The target was an EthD domain-containing protein from bacteria.

Target sequence: MIVLSVLYPKSAGSRFDYEYYLTKHMPLAAARFSSMTKSTVMRGVSAPDGSAAAYEVITLLEFPSAEALAADMAAHGAEVTGDVANATDIQPVLQISEVVEPQGNSLDL

Starting binder sequence: QKVHLSREEKIAILKTAVEEAKELGPKNLIVQIFQMYARSEQEKAKKDPNFDPEELRLVDEFFSVVNQ

Structure prediction before any mutation:
């Protein structure tokens, strides 16, 4: 299982339109990325010491494989990523990760 | 359900990646996602002496474009 992490760094003066992102952008992504199996959107609360969160939003998109992710990006990525500007002026940081299971937490038992 | 892609599907994705890299440049988010995919395929090629040569050629072309 592959996860695309979309990290929106928090900075002074940045804008994030949560209503647009949650009610327009994320539904567009779900409608277009036919291989996506789950999405999770997390709003930054704070650093543990109470100072500002490093990220305004962290979005996790789950795909069954790197190939499935690449196919959806080739077919629909320009439209979906182009729509981000309607919600935010934050340039996201992207990371692709493989899910690894700790011992004793197997779904294959 | 689509966990694995055919050879033809991978080639089509890589051709799109080359075209988008030429049109949008290396800083575009879609091109960055294609870089991640192409890097993954490059790593597979290092481990597989039978890695498809057309796929590898397209991976090399993609990086040639983004590194200009």
């Amino acid at each position: 299982m592959i996860v695309l992490s979309v990290l929106y760094p928090k900075s002074a003066g940045s804008r994030f339109d949560y209503e647009y992102y949650l009610t327009k952008h994320m539904p567009l992504a779900a409608a277009r990325f036919s291989s996506m199996t789950k999405s999770t959107v997390m709003r930054g609360v704070s650093a543990p010491d109470g100072s500002a969160a490093a990220y305004e939003v962290i979005t996790l998109l789950e795909f069954p494989s790197a190939e499935a992710l690449a196919a959806d990006m080739a077919a629909h990525g320009a439209e979906v990523t182009g729509d981000v500007a309607n919600a935010t002026d934050i340039q996201p940081v992207l990371q692709i990760s493989e899910v690894v299971e700790p011992q004793g937490n197997s779904l294959d038992l | 359900q689509k966990v694995h892609l055919s050879r033809e599907e991978k080639i089509a994705i890589l051709k799109t990646a080359v075209e988008e890299a030429k049109e949008l440049g290396p800083k575009n988010l879609i091109v960055q996602i294609f870089q991640m995919y192409a890097r993954s395929e490059q790593e597979k090629a290092k481990k597989d002496p039978n890695f498809d040569p057309e796929e590898l050629r397209l991976v090399d072309e993609f990086f040639s474009v983004v590194n200009q």

Every structure and binding outcome described here was computed, and none was measured.

In comparison to the starting design, the first incumbent, the binder carrying Val3→Met showed about the same predicted affinity. In the binder's N-terminal loop, valine had made a backbone hydrogen bond to target Ser65, whereas methionine rested against target Pro64. The exchange apparently brought no net benefit, and Val3 stayed.

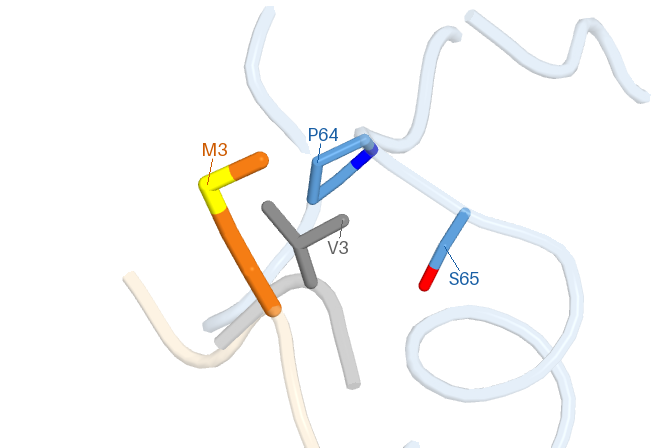
Val3→Met beside target Pro64 and Ser65, with the old side chain in gray, the new one in orange and target residues in blue. Each close-up shows one of several predicted models, with close polar atoms joined by dashes; the text counts only contacts that most of the models share.

There was reason to expect that Tyr37→Lys made binding weaker. The tyrosine, in binder helix 2, had lain against target Glu67 and Ala70, but the lysine could not be placed reliably. Although a positive charge might seem suited to Glu67, the broad face of the ring probably mattered more. Tyr37 was retained.

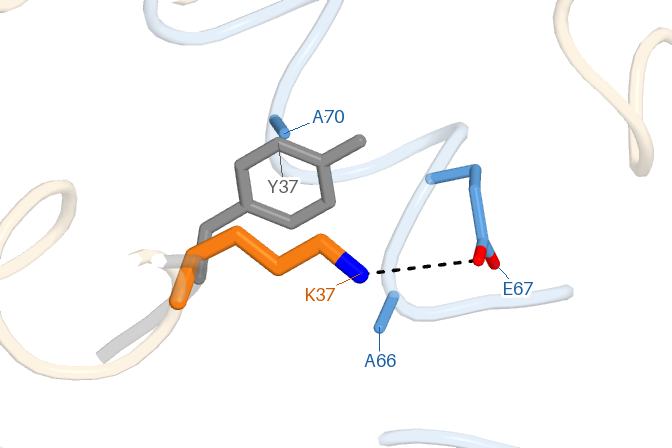
Tyr37→Lys with target Ala66, Glu67 and Ala70.

With Val3→Glu, the complex was predicted to form about as readily as before. Glutamate kept the backbone hydrogen bond to target Ser65 and added contact with target Pro64. Since branched, flexible and charged residues all fared alike, this loop position seemed to ask little of its side chain. The incumbent stood.

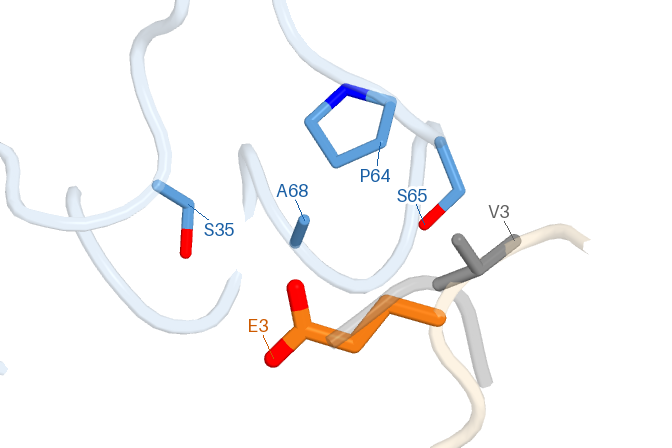
Val3→Glu with target Ser35, Pro64, Ser65 and Ala68.

Glu41→Lys gave a far better predicted binder. The helix 2 glutamate had held a negative charge close to target Glu67, and lysine replaced that likely repulsion with a salt bridge. Packing also spread along the helix, with binder Leu29, Ile30 and Ile33 reaching target Thr81, Met73 and Leu4, respectively. Both the charge reversal and the added packing may have contributed. This mutant became the incumbent.

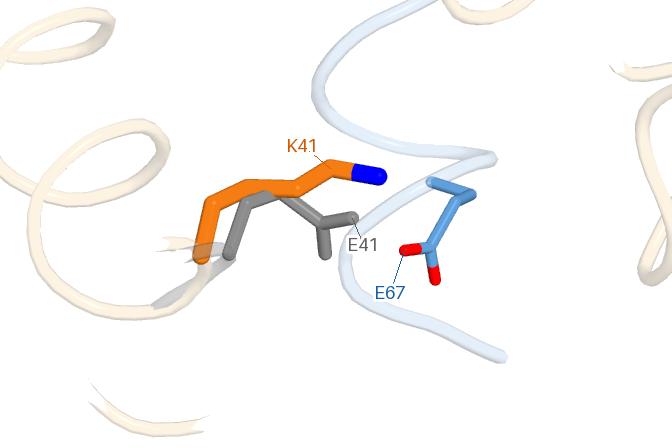
Glu41→Lys with target Glu67.

Ile13→Val was predicted to make the design bind better. From binder helix 1, valine covered the same target residues as isoleucine, Ala70, Ala71 and Ala74, while binder Leu5 gained contact with Ala71. Alanines form a fairly flat helical face, and a side chain shorter by one carbon may have let the binder settle more closely onto it. Val13 was carried forward alongside Lys41.

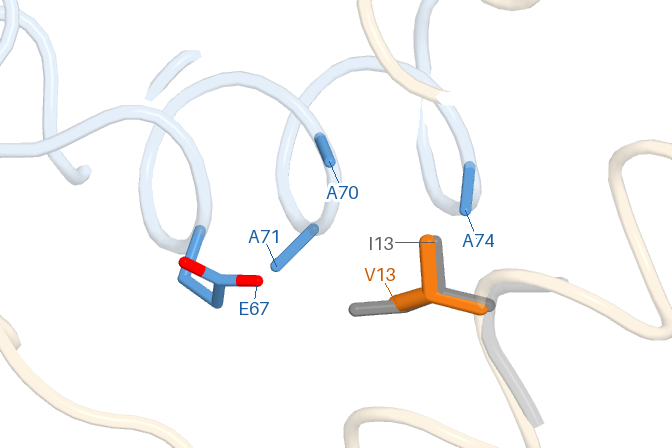
Ile13→Val with target Glu67, Ala70, Ala71 and Ala74.

Carrying Leu29→Asn, the modelled complex appeared far less stable than the incumbent. The helix 2 leucine had fitted against target Thr81 and Pro92, whereas asparagine met target Leu94 instead. Binder Ile30 also lost target Met73, and binder Met36 lost target Leu94 and Gln95. A small polar amide was probably a poor substitute for leucine's nonpolar bulk, and the edit was dropped.

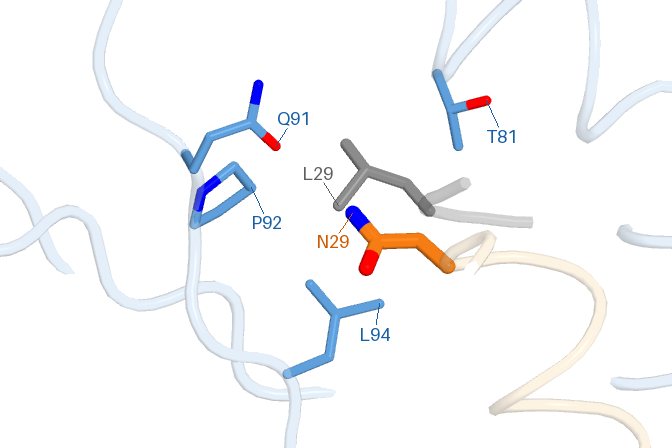
Leu29→Asn with target Thr81, Gln91, Pro92 and Leu94.

In comparison to the incumbent, the binder carrying Ser40→Leu showed a gain in predicted affinity. The helix 2 serine had made no consistent contact with the target, and leucine only grazed target Ala66 and Ile96. Such light contact did not readily explain the gain, although leucine favors helices more than serine does and may have steadied this segment. Leu40 joined Val13 and Lys41 in the incumbent.

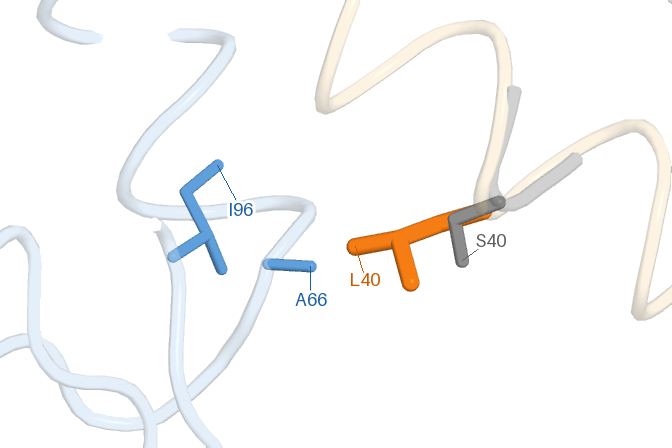
Ser40→Leu with target Ala66 and Ile96.

There was reason to expect that Met36→His made binding much weaker. Methionine had stretched from helix 2 along the target strand at Leu94, Gln95 and Ile96, of which histidine reached only Ile96. Neighboring contacts shifted both ways: binder Ile33 gained target Leu69, for example, while binder Gln32 lost target Leu94 and binder Tyr37 lost target Ala66. A rigid, polar ring presumably could not follow the strand as a flexible, nonpolar chain did. Met36 stayed.

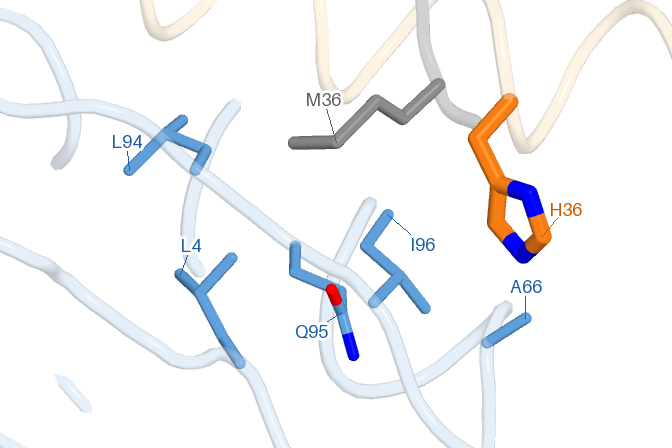
Met36→His with target Leu4, Ala66, Leu94, Gln95 and Ile96.

After Tyr37→Phe, the complex was expected to form about as readily as with the incumbent. Both rings lay against target Ala66, Glu67 and Ala70. Together with the earlier lysine mutant, this suggested that the ring did the work and the hydroxyl was dispensable. The incumbent kept its tyrosine.

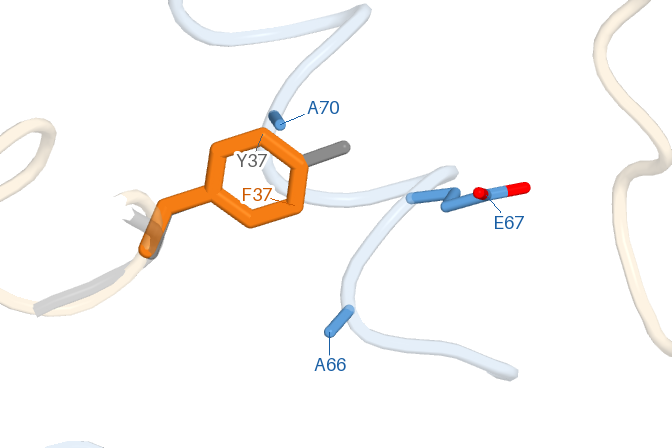
Tyr37→Phe with target Ala66, Glu67 and Ala70.

Phe34→Leu gave a far worse predicted binder. The helix 2 phenylalanine had pressed against target Met73 and Ala74, whereas leucine touched target Ala70 instead. Binder Val13 also lost Ala74, and binder Gln32 and Met36 both lost target Leu94. Nonpolar character alone seemed insufficient, perhaps because the ring's size and shape helped seat its neighbors. The edit was not kept.

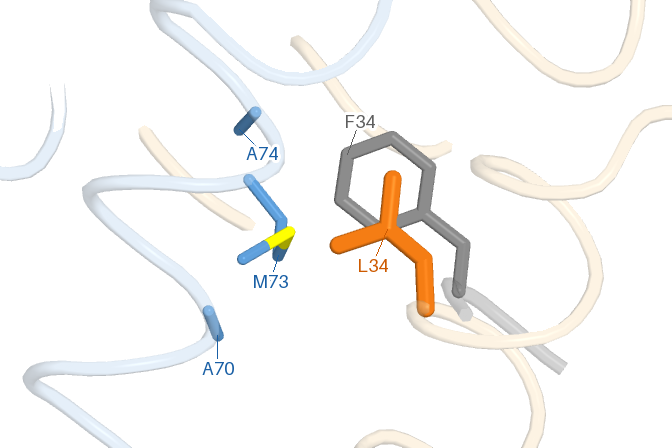
Phe34→Leu with target Ala70, Met73 and Ala74.

Leu29→Pro was predicted to make the design bind far worse. Proline preserved the contact with target Thr81 but not that with target Pro92, and its constrained backbone may also have disturbed helix 2. Both asparagine and proline had thus given up Pro92, which pointed to a need for leucine's reach. Leu29 remained.

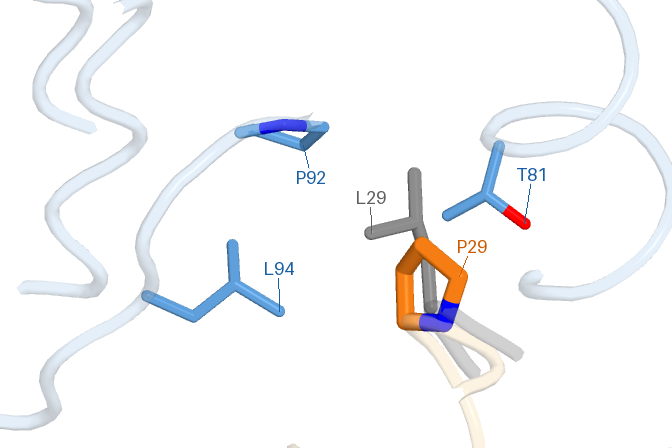
Leu29→Pro with target Thr81, Pro92 and Leu94.

Carrying Lys41→Glu, the modelled complex appeared about as stable as the incumbent. The reversion again put a negative charge near target Glu67, but binder Lys44 took over the salt bridge and binder Leu5 gained a backbone hydrogen bond to the same residue. The Lys44 bridge had also been present in the starting design, so it could not alone explain why the large earlier effect was not reversed. With Val13 and Leu40 in place, the binder may have depended less on position 41. The incumbent retained Lys41.

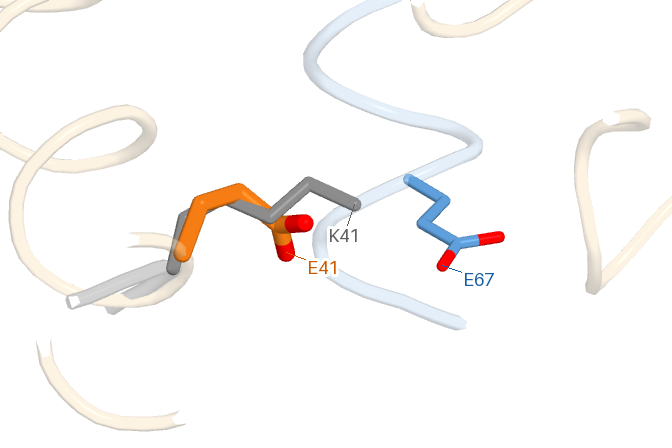
Lys41→Glu with target Glu67.

In comparison to the incumbent, the binder carrying Ile33→Met showed a large loss of predicted affinity. From helix 2, isoleucine had spanned Met73 on a target helix and Leu4 and Leu94 on the target's strands. Methionine kept Met73 and Leu4 but lost Leu94, which also parted from binder Gln32 while gaining binder Leu29. The site seemed to prefer a compact, branched side chain to a long, flexible one, and Ile33 stayed.

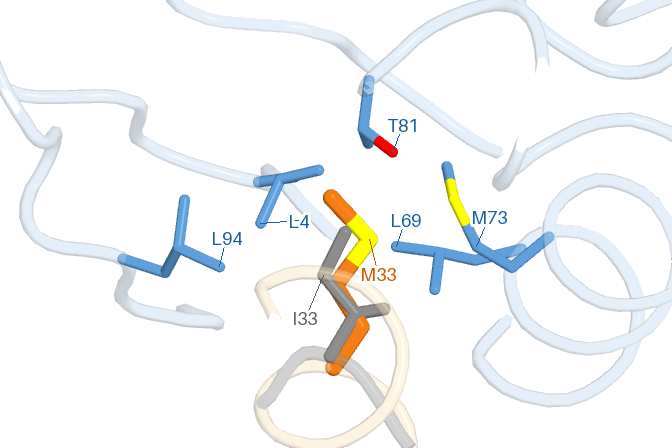
Ile33→Met with target Leu4, Leu69, Met73, Thr81 and Leu94.

There was reason to expect that Thr16→Ile made binding neither appreciably stronger nor weaker. Either residue at this helix 1 position rested on target Ala74. The more hydrophobic side chain found no additional partner, which probably accounted for the even result. Thr16 was retained.

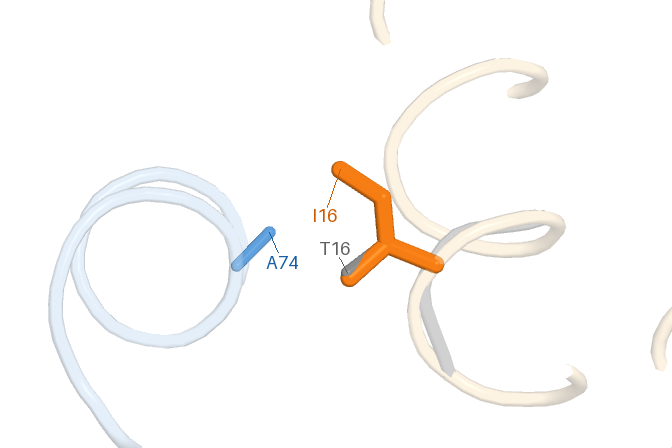
Thr16→Ile with target Ala74.

With Glu20→Phe, the complex was predicted to form about as readily as before. The helix 1 glutamate had only brushed target Ala78, whereas phenylalanine packed against it, and binder Phe34 gained target Ala70. The added contacts brought no evident advantage, perhaps because position 20 lay at the rim of the interface. The incumbent was unchanged.

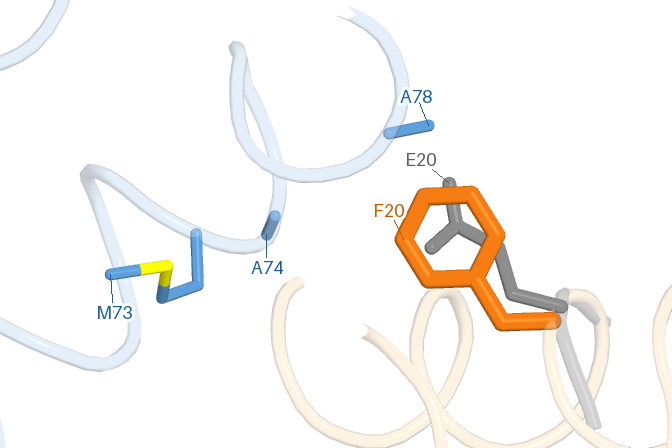
Glu20→Phe with target Met73, Ala74 and Ala78.

Ile33→Asn gave a far worse predicted binder. Isoleucine had nestled among target Leu4, Met73 and Leu94, but the model offered no dependable placement for asparagine. Burying an amide among nonpolar side chains leaves its hydrogen bonds unsatisfied, a plausible cause of the loss. The edit was rejected.

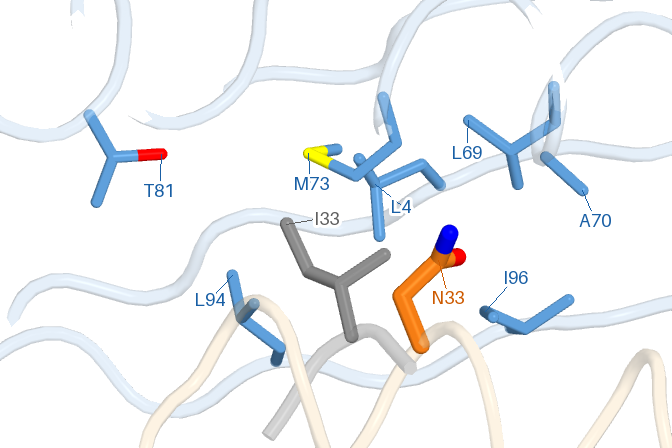
Ile33→Asn amid target residues including Leu4, Leu69, Met73, Leu94 and Ile96.

The best design overall carried Ile13→Val/Ser40→Leu/Glu41→Lys. It was predicted to bind far better than the starting design, and its interface was modelled with confidence.

Final binder sequence: QKVHLSREEKIAVLKTAVEEAKELGPKNLIVQIFQMYARLKQEKAKKDPNFDPEELRLVDEFFSVVNQ

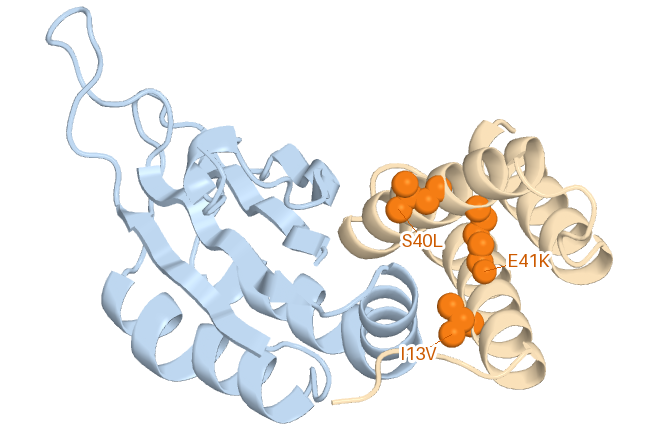
The final complex, with the target in pale blue, the binder in pale orange and the side chains from Ile13→Val/Ser40→Leu/Glu41→Lys as orange spheres.

Against this target, the predictions favored a closely fitted nonpolar face on binder helix 2. That meant leucine at position 29 for target Thr81 and Pro92, branched isoleucine at 33 for target Leu4, Met73 and Leu94, a large ring at 34 for target Met73 and Ala74, and flexible methionine at 36 for the target strand from Leu94 to Ile96. Position 37 called for an aromatic ring, either tyrosine or phenylalanine, over target Ala66, Glu67 and Ala70.

Around this core, the predictions preferred the smaller valine at binder position 13 against the target's alanines, and leucine over serine at 40. Lysine at 41 complemented target Glu67, although its advantage depended on the rest of the binder. Binder positions 3, 16 and 20 tolerated the edits tried without benefiting from them. The changes to avoid were polar or charged replacements in the core, proline at 29, and even nonpolar replacements that altered the shape at 33 or 34.